The target is the iron donor protein CyaY.

Target sequence: MLEEKDFQRKADAAFEDLKKRLLVLGDEHGFDVEGEAGKLEILFEEPEEAKFVISPNTPVREIWISALSTSFKLSWNESRNAFVLEKTGEDLYGVISRVISQQLGAEVKV

Starting minibinder sequence: GNLYFLIVVQPASKTKPYDVLIVMMSDDGKYVDLVFKLDKNNKLLSSRALDYDGDELDLTKEEMIEHLKKVLPHVDKNSEEYKMIEIAIKELSN

Predicted structure:
Amino acid sequence: MLEEKDFQRKADAAFEDLKKRLLVLGDEHGFDVEGEAGKLEILFEEPEEAKFVISPNTPVREIWISALSTSFKLSWNESRNAFVLEKTGEDLYGVISRVISQQLGAEVKV
Amino acid sequence: GNLYFLIVVQPASKTKPYDVLIVMMSDDGKYVDLVFKLDKNNKLLSSRALDYDGDELDLTKEEMIEHLKKVLPHVDKNSEEYKMIEIAIKELSN
């Protein structure tokens, strides 16, 4: 289990990179990305209105995601050097790619 | 105890004419996510409880209310989230 400050550094780095990629993809695919202190929101108007939320939860060392009327919790996997959804083995980018692709009805790779 | 939560309101759309309230929580390492669908008149269409892996938990309405009441004192009383949680509690109590 990561120490709190190590989690925070890894989560901050992941969120910074994720936001940068999402801003580019949002311009291409027509969704908005908003972020404040430790939370990213992805806002869709088409094909229907939706909001995805991605937030680090430092005390439990997890990244929590709300998307498509469900939730995902990702924890740090040291051997993969990534936050991973244990149930599926997907990393953060894989989960976000999947839910965005489902929302848009088209393949979007983050 | 150690209570952590994330509350999300997903607004109604043209094809999904209902709001979704999602309350994700960890209470001393025990995970419960609550998902509510509410129509435009704030009537409860469905309520679900999910475990850490997203599998269905068999919680009663009273158990769901108990979880919501743990979270409510920590939520901004002026927020949409607070209002939606109060509506969910009222509807579960019917």
């Amino acid at each position: 289990m990561l120490e709190e400050k190590d989690f925070q550094r890894k989560a901050d780095a992941a969120f910074e990179d994720l936001k940068k990629r999402l801003l580019v993809l949002g311009d291409e695919h027509g969704f908005d990305v908003e972020g404040e202190a430790g939370k990213l929101e992805i806002l869709f108007e088409e094909p229907e209105e939706a909001k995805f939320v991605i937030s680090p939860n430092t005390p439990v060392r997890e990244i929590w995601i709300s998307a498509l009327s469900t939730s995902f919790k990702l924890s740090w996997n040291e051997s993969r050097n990534a936050f991973v959804l244990e149930k599926t083995g997907e990393d953060l980018y894989g989960v976000i790619s999947r839910v965005i692709s489902q929302q848009l009805g088209a393949e979007v790779k983050v | 105890g150690n209570l952590y939560f994330l509350i999300v309101v997903q607004p109604a759309s043209k094809t999904k004419p209902y709001d979704v309230l999602i309350v994700m929580m960890s209470d001393d390492g025990k995970y419960v996510d609550l998902v509510f669908k509410l129509d435009k008149n704030n009537k409860l269409l469905s309520s679900r409880a999910l475990d850490y892996d997203g599998d269905e938990l068999d919680l009663t309405k009273e158990e769901m209310i108990e979880h919501l009441k743990k979270v409510l004192p920590h939520v901004d009383k002026n927020s949409e989230e607070y209002k939606m949680i109060e509506i969910a509690i009222k509807e579960l109590s019917n």

All structures and binding outcomes here are computed predictions, not measurements.

## Variant 1: positions 5, 8, 24 and 52

Swapping the binder's phenylalanine 5 to isoleucine, valine 8 to histidine, methionine 24 to valine and tyrosine 52 to arginine decreases its predicted affinity. His8 adds hydrogen bonds to target Ser66 and the Lys51 backbone, and Arg52 forms a salt bridge with target Glu62. But the shorter Val24 no longer reaches target Ile65 or Lys73, which may outweigh those gains. The starting design remains the current lead.

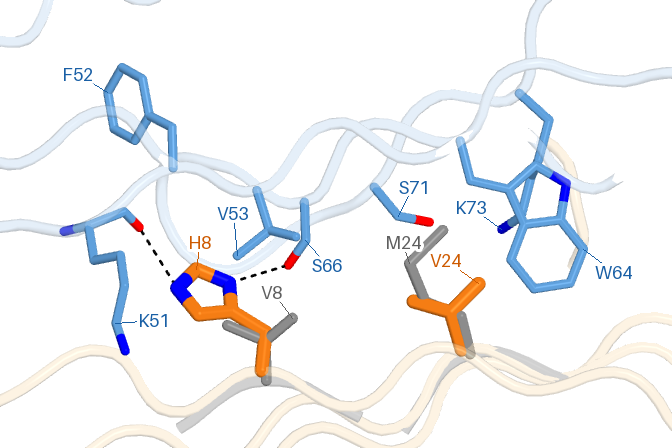
Methionine 24 to valine and valine 8 to histidine, with old side chains in gray, new ones in orange and target residues, including Lys51, Trp64 and Ser66, in blue. Here and below, any dashes link polar atoms that lie close in one sampled model; a bond that most other predictions lack is treated as absent in the text.

## Variant 2: position 46

The serine 46 to valine variant is predicted to be a stronger binder than the current lead. Neither residue makes lasting contact with the target, so the effect is probably indirect: valine favors strands and may steady the binder's fourth. Elsewhere, binder Gln10 settles against target Ala50. Val46 carries forward.

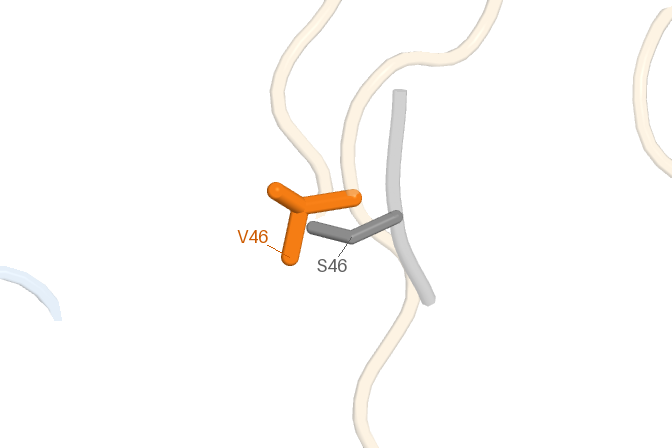
Serine 46 to valine, with no target residue close enough to show.

## Variant 3: positions 4, 5, 8 and 50

Tyrosine 4 to glutamine, phenylalanine 5 to tryptophan, valine 8 to glutamate and leucine 50 to valine give a worse predicted binder. Gln4 trades target Val60 for Asn57. Glu8 gains a salt bridge with target Lys51 but leaves target Ser66, and binder Val9 loses its backbone hydrogen bond to Lys51. The new charge pair may not repay that disturbance, and the swaps are dropped.

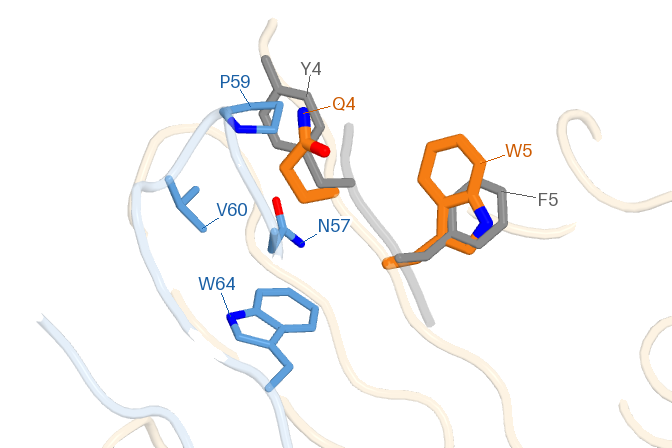
Tyrosine 4 to glutamine and phenylalanine 5 to tryptophan, near target Asn57, Pro59, Val60 and Trp64.

## Variant 4: positions 6 and 9

Leucine 6 to phenylalanine with valine 9 to glutamate is expected to lower affinity sharply. The contacts hardly explain why. Phe6 still meets target Val53, Ser55 and Trp64, and Glu9 keeps the backbone bond to target Lys51, although binder Met24 loses target Ile65. The current lead stands.

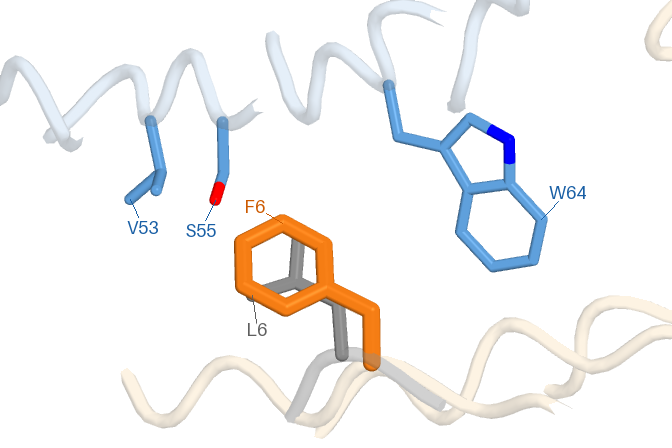
Leucine 6 to phenylalanine, beside target Val53, Ser55 and Trp64.

## Variant 5: positions 4 and 22

With tyrosine 4 to asparagine and isoleucine 22 to threonine, modelled binding appears enhanced. Asn4 keeps target Pro59 and exchanges Val60 for Asn57, while Thr22 gives up isoleucine's contact with target Ser69. Binder Arg48 now hydrogen bonds to the Ser69 backbone, perhaps because the smaller threonine leaves room. Both swaps join the current lead.

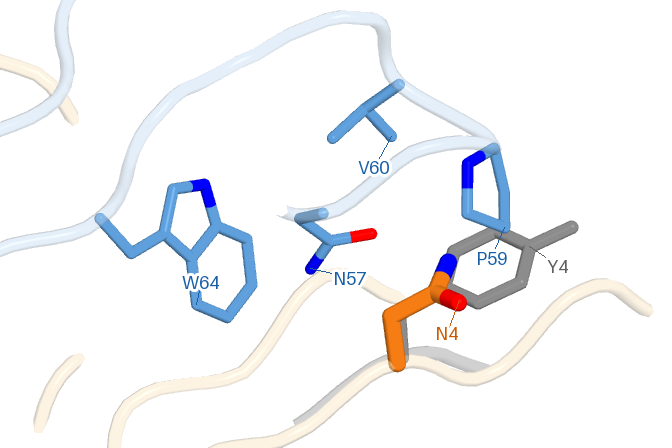
Tyrosine 4 to asparagine, near target Asn57, Pro59 and Val60.

## Variant 6: positions 6, 10, 37 and 48

In the modelled complex, a variant with leucine 6 to valine, glutamine 10 to arginine, lysine 37 to tyrosine and arginine 48 to glutamate binds far less favorably. Val6 retains target Trp64 but falls short of Val53 and Ser55. Arg10 and Glu48 lose hydrogen bonds to the target backbone at Lys51 and Ser69, respectively. Any of these losses could matter, and nothing is kept.

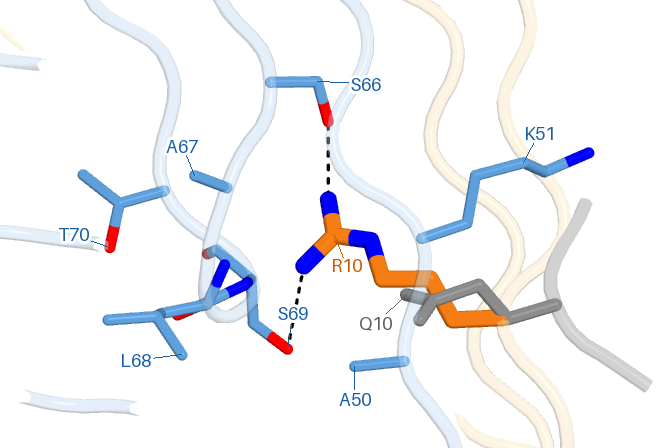
Glutamine 10 to arginine, with target Ala50, Lys51 and Ser66 through Thr70.

## Variant 7: position 24

On its own, methionine 24 to glutamine decreases predicted affinity. Gln24 hydrogen bonds to target Ser71 and Lys73, but gives up methionine's packing against target Ile65, Ser66 and Lys73. This spot on the binder's second strand seems to value flexible, nonpolar coverage over added hydrogen bonds. Met24 stays.

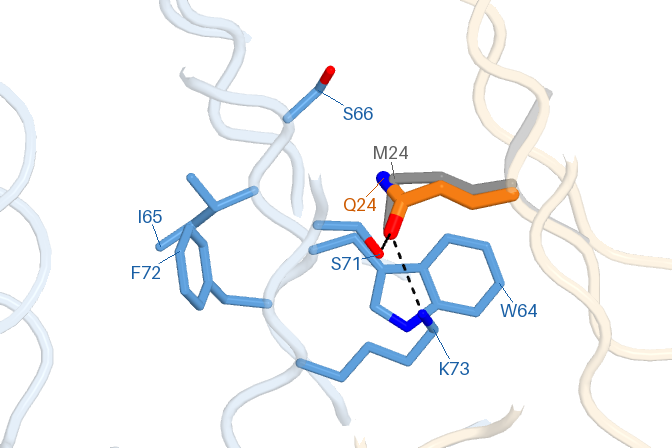
Methionine 24 to glutamine, among target Trp64, Ile65, Ser71 and Lys73.

## Variant 8: positions 6 and 24

The variant pairing leucine 6 to valine with methionine 24 to tryptophan is predicted to be a much weaker binder. No reliable bound arrangement emerges, so there are no new contacts to read. Both original residues lean on target Trp64, and shrinking one while enlarging the other may spoil that fit. Neither swap survives.

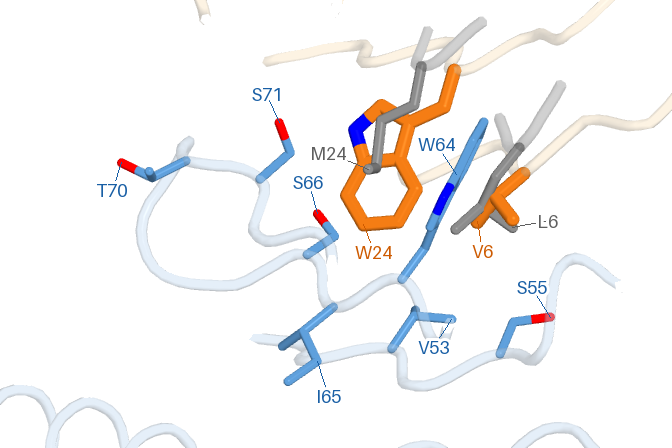
Methionine 24 to tryptophan and leucine 6 to valine, with target Val53, Trp64 and Ser71.

## Variant 9: positions 24 and 33

Methionine 24 to glutamine plus aspartate 33 to leucine makes a far worse predicted binder. Leu33 touches target Ser71 but cannot reproduce aspartate's hydrogen bond to it, or the salt bridge with target Lys73. The drop exceeds that for Gln24 alone, suggesting that Asp33's polar contacts matter. The current lead is unchanged.

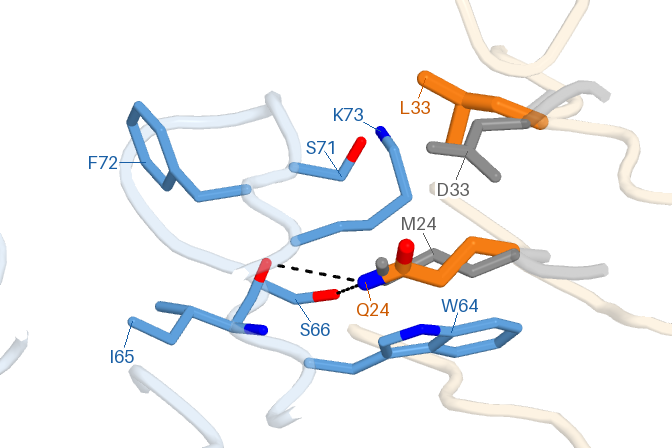
Methionine 24 to glutamine and aspartate 33 to leucine, near target Trp64, Ser71 and Lys73.

## Variant 10: position 26

Serine 26 to leucine is expected to lower affinity greatly. Serine sits against target Trp64, and leucine also reaches target Val60, while binder Tyr52 loses its packing against target Glu62. Extra hydrophobic contact sounds attractive, but the bulk may keep the surfaces from seating well. Ser26 remains.

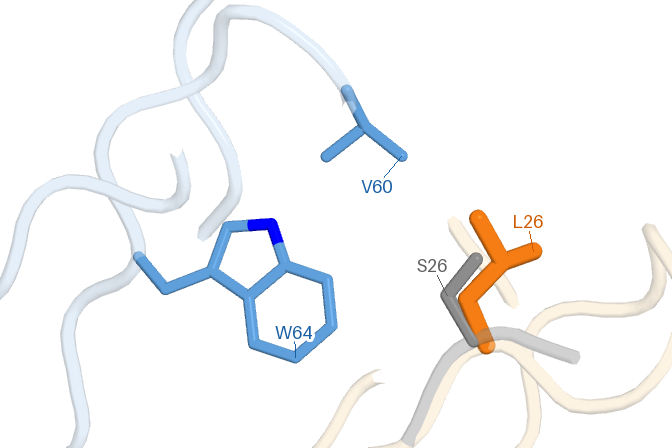
Serine 26 to leucine, beside target Val60 and Trp64.

## Variant 11: positions 10, 19, 30 and 50

With glutamine 10 to aspartate, aspartate 19 to serine, lysine 30 to isoleucine and leucine 50 to isoleucine, predicted binding appears improved. Asp10 keeps the hydrogen bond to the target's Lys51 backbone and nestles against Ala50 and Lys51, where a negative charge may suit the lysine. Ile50 rests on target Thr70, which leucine only grazes, and binder Tyr18 gains a hydrogen bond to target Glu48. Ser19 and Ile30 make no consistent target contact. No swap can take sole credit, and all four carry forward.

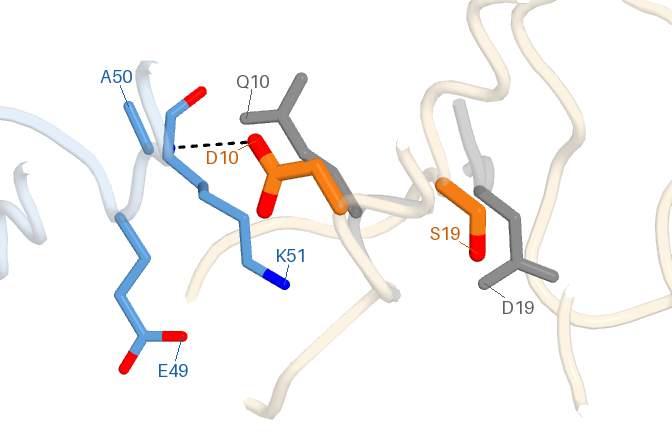
Glutamine 10 to aspartate and aspartate 19 to serine, with target Glu49, Ala50 and Lys51.

## Variant 12: positions 18, 25, 52 and 55

In the computed complex, the variant with tyrosine 18 to lysine, methionine 25 to alanine, tyrosine 52 to lysine and aspartate 55 to glutamate binds about as favorably as the current lead. Lys18 loses the bond to target Glu48, Lys52 replaces tyrosine's contacts with a salt bridge to target Glu62, and Glu55 preserves the bridge to target Lys87. The effects may be small or may cancel. None is adopted.

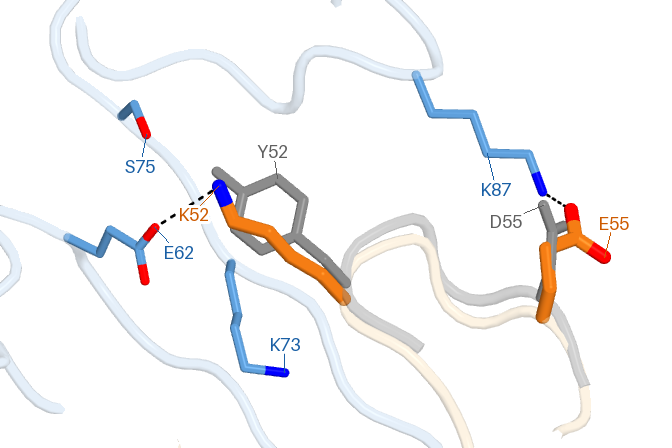
Tyrosine 52 to lysine and aspartate 55 to glutamate, near target Glu62, Lys73 and Lys87.

## Variant 13: position 16

Changing lysine 16 to methionine steeply decreases predicted affinity. From a binder loop, Lys16 lies against target Glu48 and Glu49, whereas Met16 merely brushes Glu49. Binder Tyr18 also loses its bond to Glu48. Since the side chains are similar in size, the missing positive charge is the likely cause. Lys16 is retained.

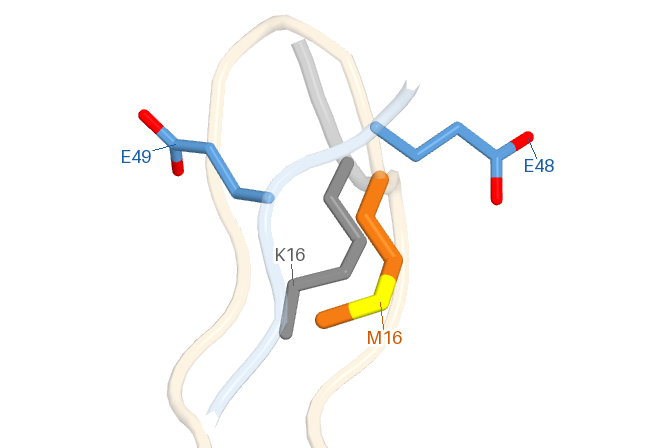
Lysine 16 to methionine, beside target Glu48 and Glu49.

## Variant 14: position 4

The asparagine 4 to phenylalanine variant is predicted to bind much like the current lead. The ring keeps target Pro59 and adds Val60, while binder Lys16 slips off target Glu48. Covering more of the hydrophobic patch apparently brings little net benefit, so Asn4 stays.

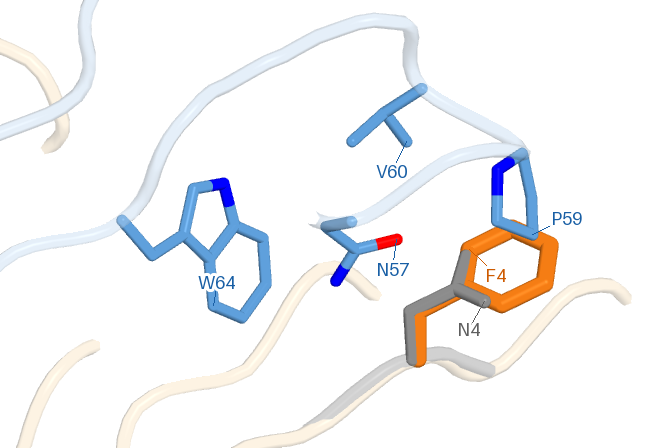
Asparagine 4 to phenylalanine, near target Pro59 and Val60.

## Variant 15: position 37

Lysine 37 to valine is, by prediction, a roughly neutral swap. Lysine only skims target Ser69 and valine has no regular target partner, so there seems little to lose. The current lead keeps Lys37.

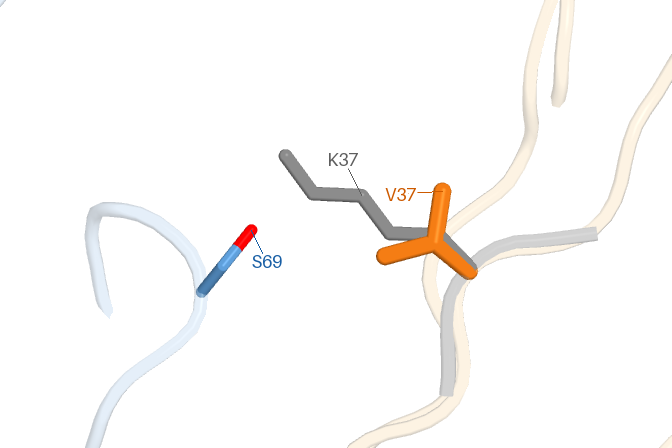
Lysine 37 to valine, with target Ser69.

## Variant 16: positions 8 and 26

Valine 8 to glutamine with serine 26 to histidine is expected to lower affinity substantially. Gln8 keeps target Val53 and adds hydrogen bonds to target Ser66 and the Lys51 backbone. His26 spans target Val60 and Trp64, as Leu26 does, so crowding is again plausible, though Gln8 may contribute. Both swaps are dropped.

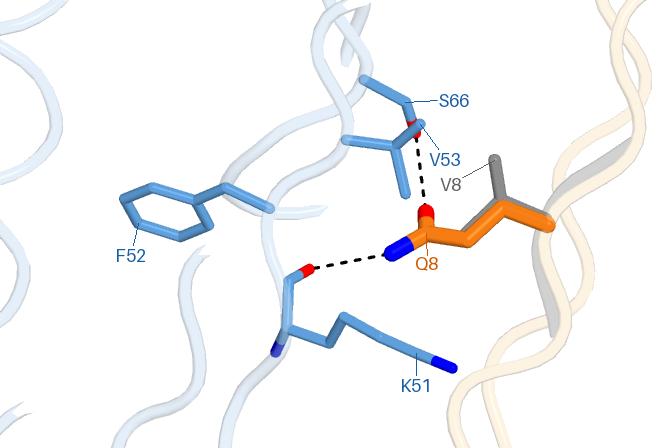
Valine 8 to glutamine, near target Lys51, Val53 and Ser66.

## The final design

Variant 11 is the best overall, with far better predicted binding than the start. It carries Asn4, Asp10, Ser19, Thr22, Ile30, Val46 and Ile50.

Final sequence: GNLNFLIVVDPASKTKPYSVLTVMMSDDGIYVDLVFKLDKNNKLLVSRAIDYDGDELDLTKEEMIEHLKKVLPHVDKNSEEYKMIEIAIKELSN

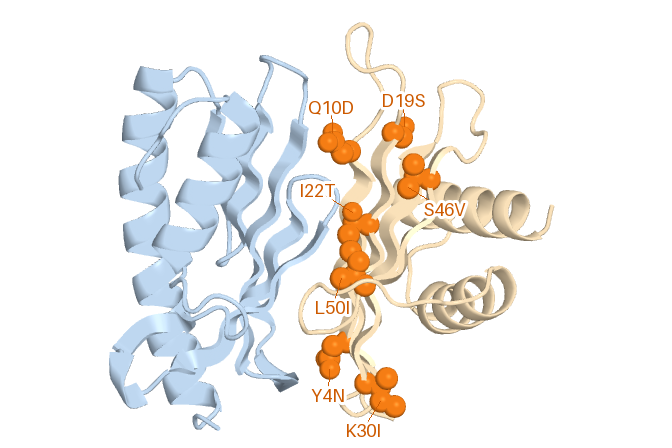
The final complex, with the target in pale blue, the binder in pale orange and side chains that differ from the start as orange spheres.

## What CyaY wants from a binder

The predictions favor a close fit over the target's strands around Trp64. Binder Leu6, Met24 and Tyr31 meet that ring, a small Ser26 sits beside it, and Val8 covers target Val53 and Ser66. Medium-sized nonpolar side chains appear to suit binder positions 6, 8 and 24, although only position 24 is tested alone.

Around this center, they favor complementary charges: binder Lys16 by target Glu48 and Glu49, Asp33 by target Lys73, and possibly acidic residues at positions 10 and 55 by target Lys51 and Lys87. The best design also keeps backbone-mediated hydrogen bonds from Val9 and Asp10 to target Lys51, and from Arg48 to target Ser69. Binder positions 4 and 37 look more forgiving.

The predictions argue against adding bulk at binder position 26, removing the charge at 16 or 33, or trading Met24's nonpolar packing for hydrogen bonds.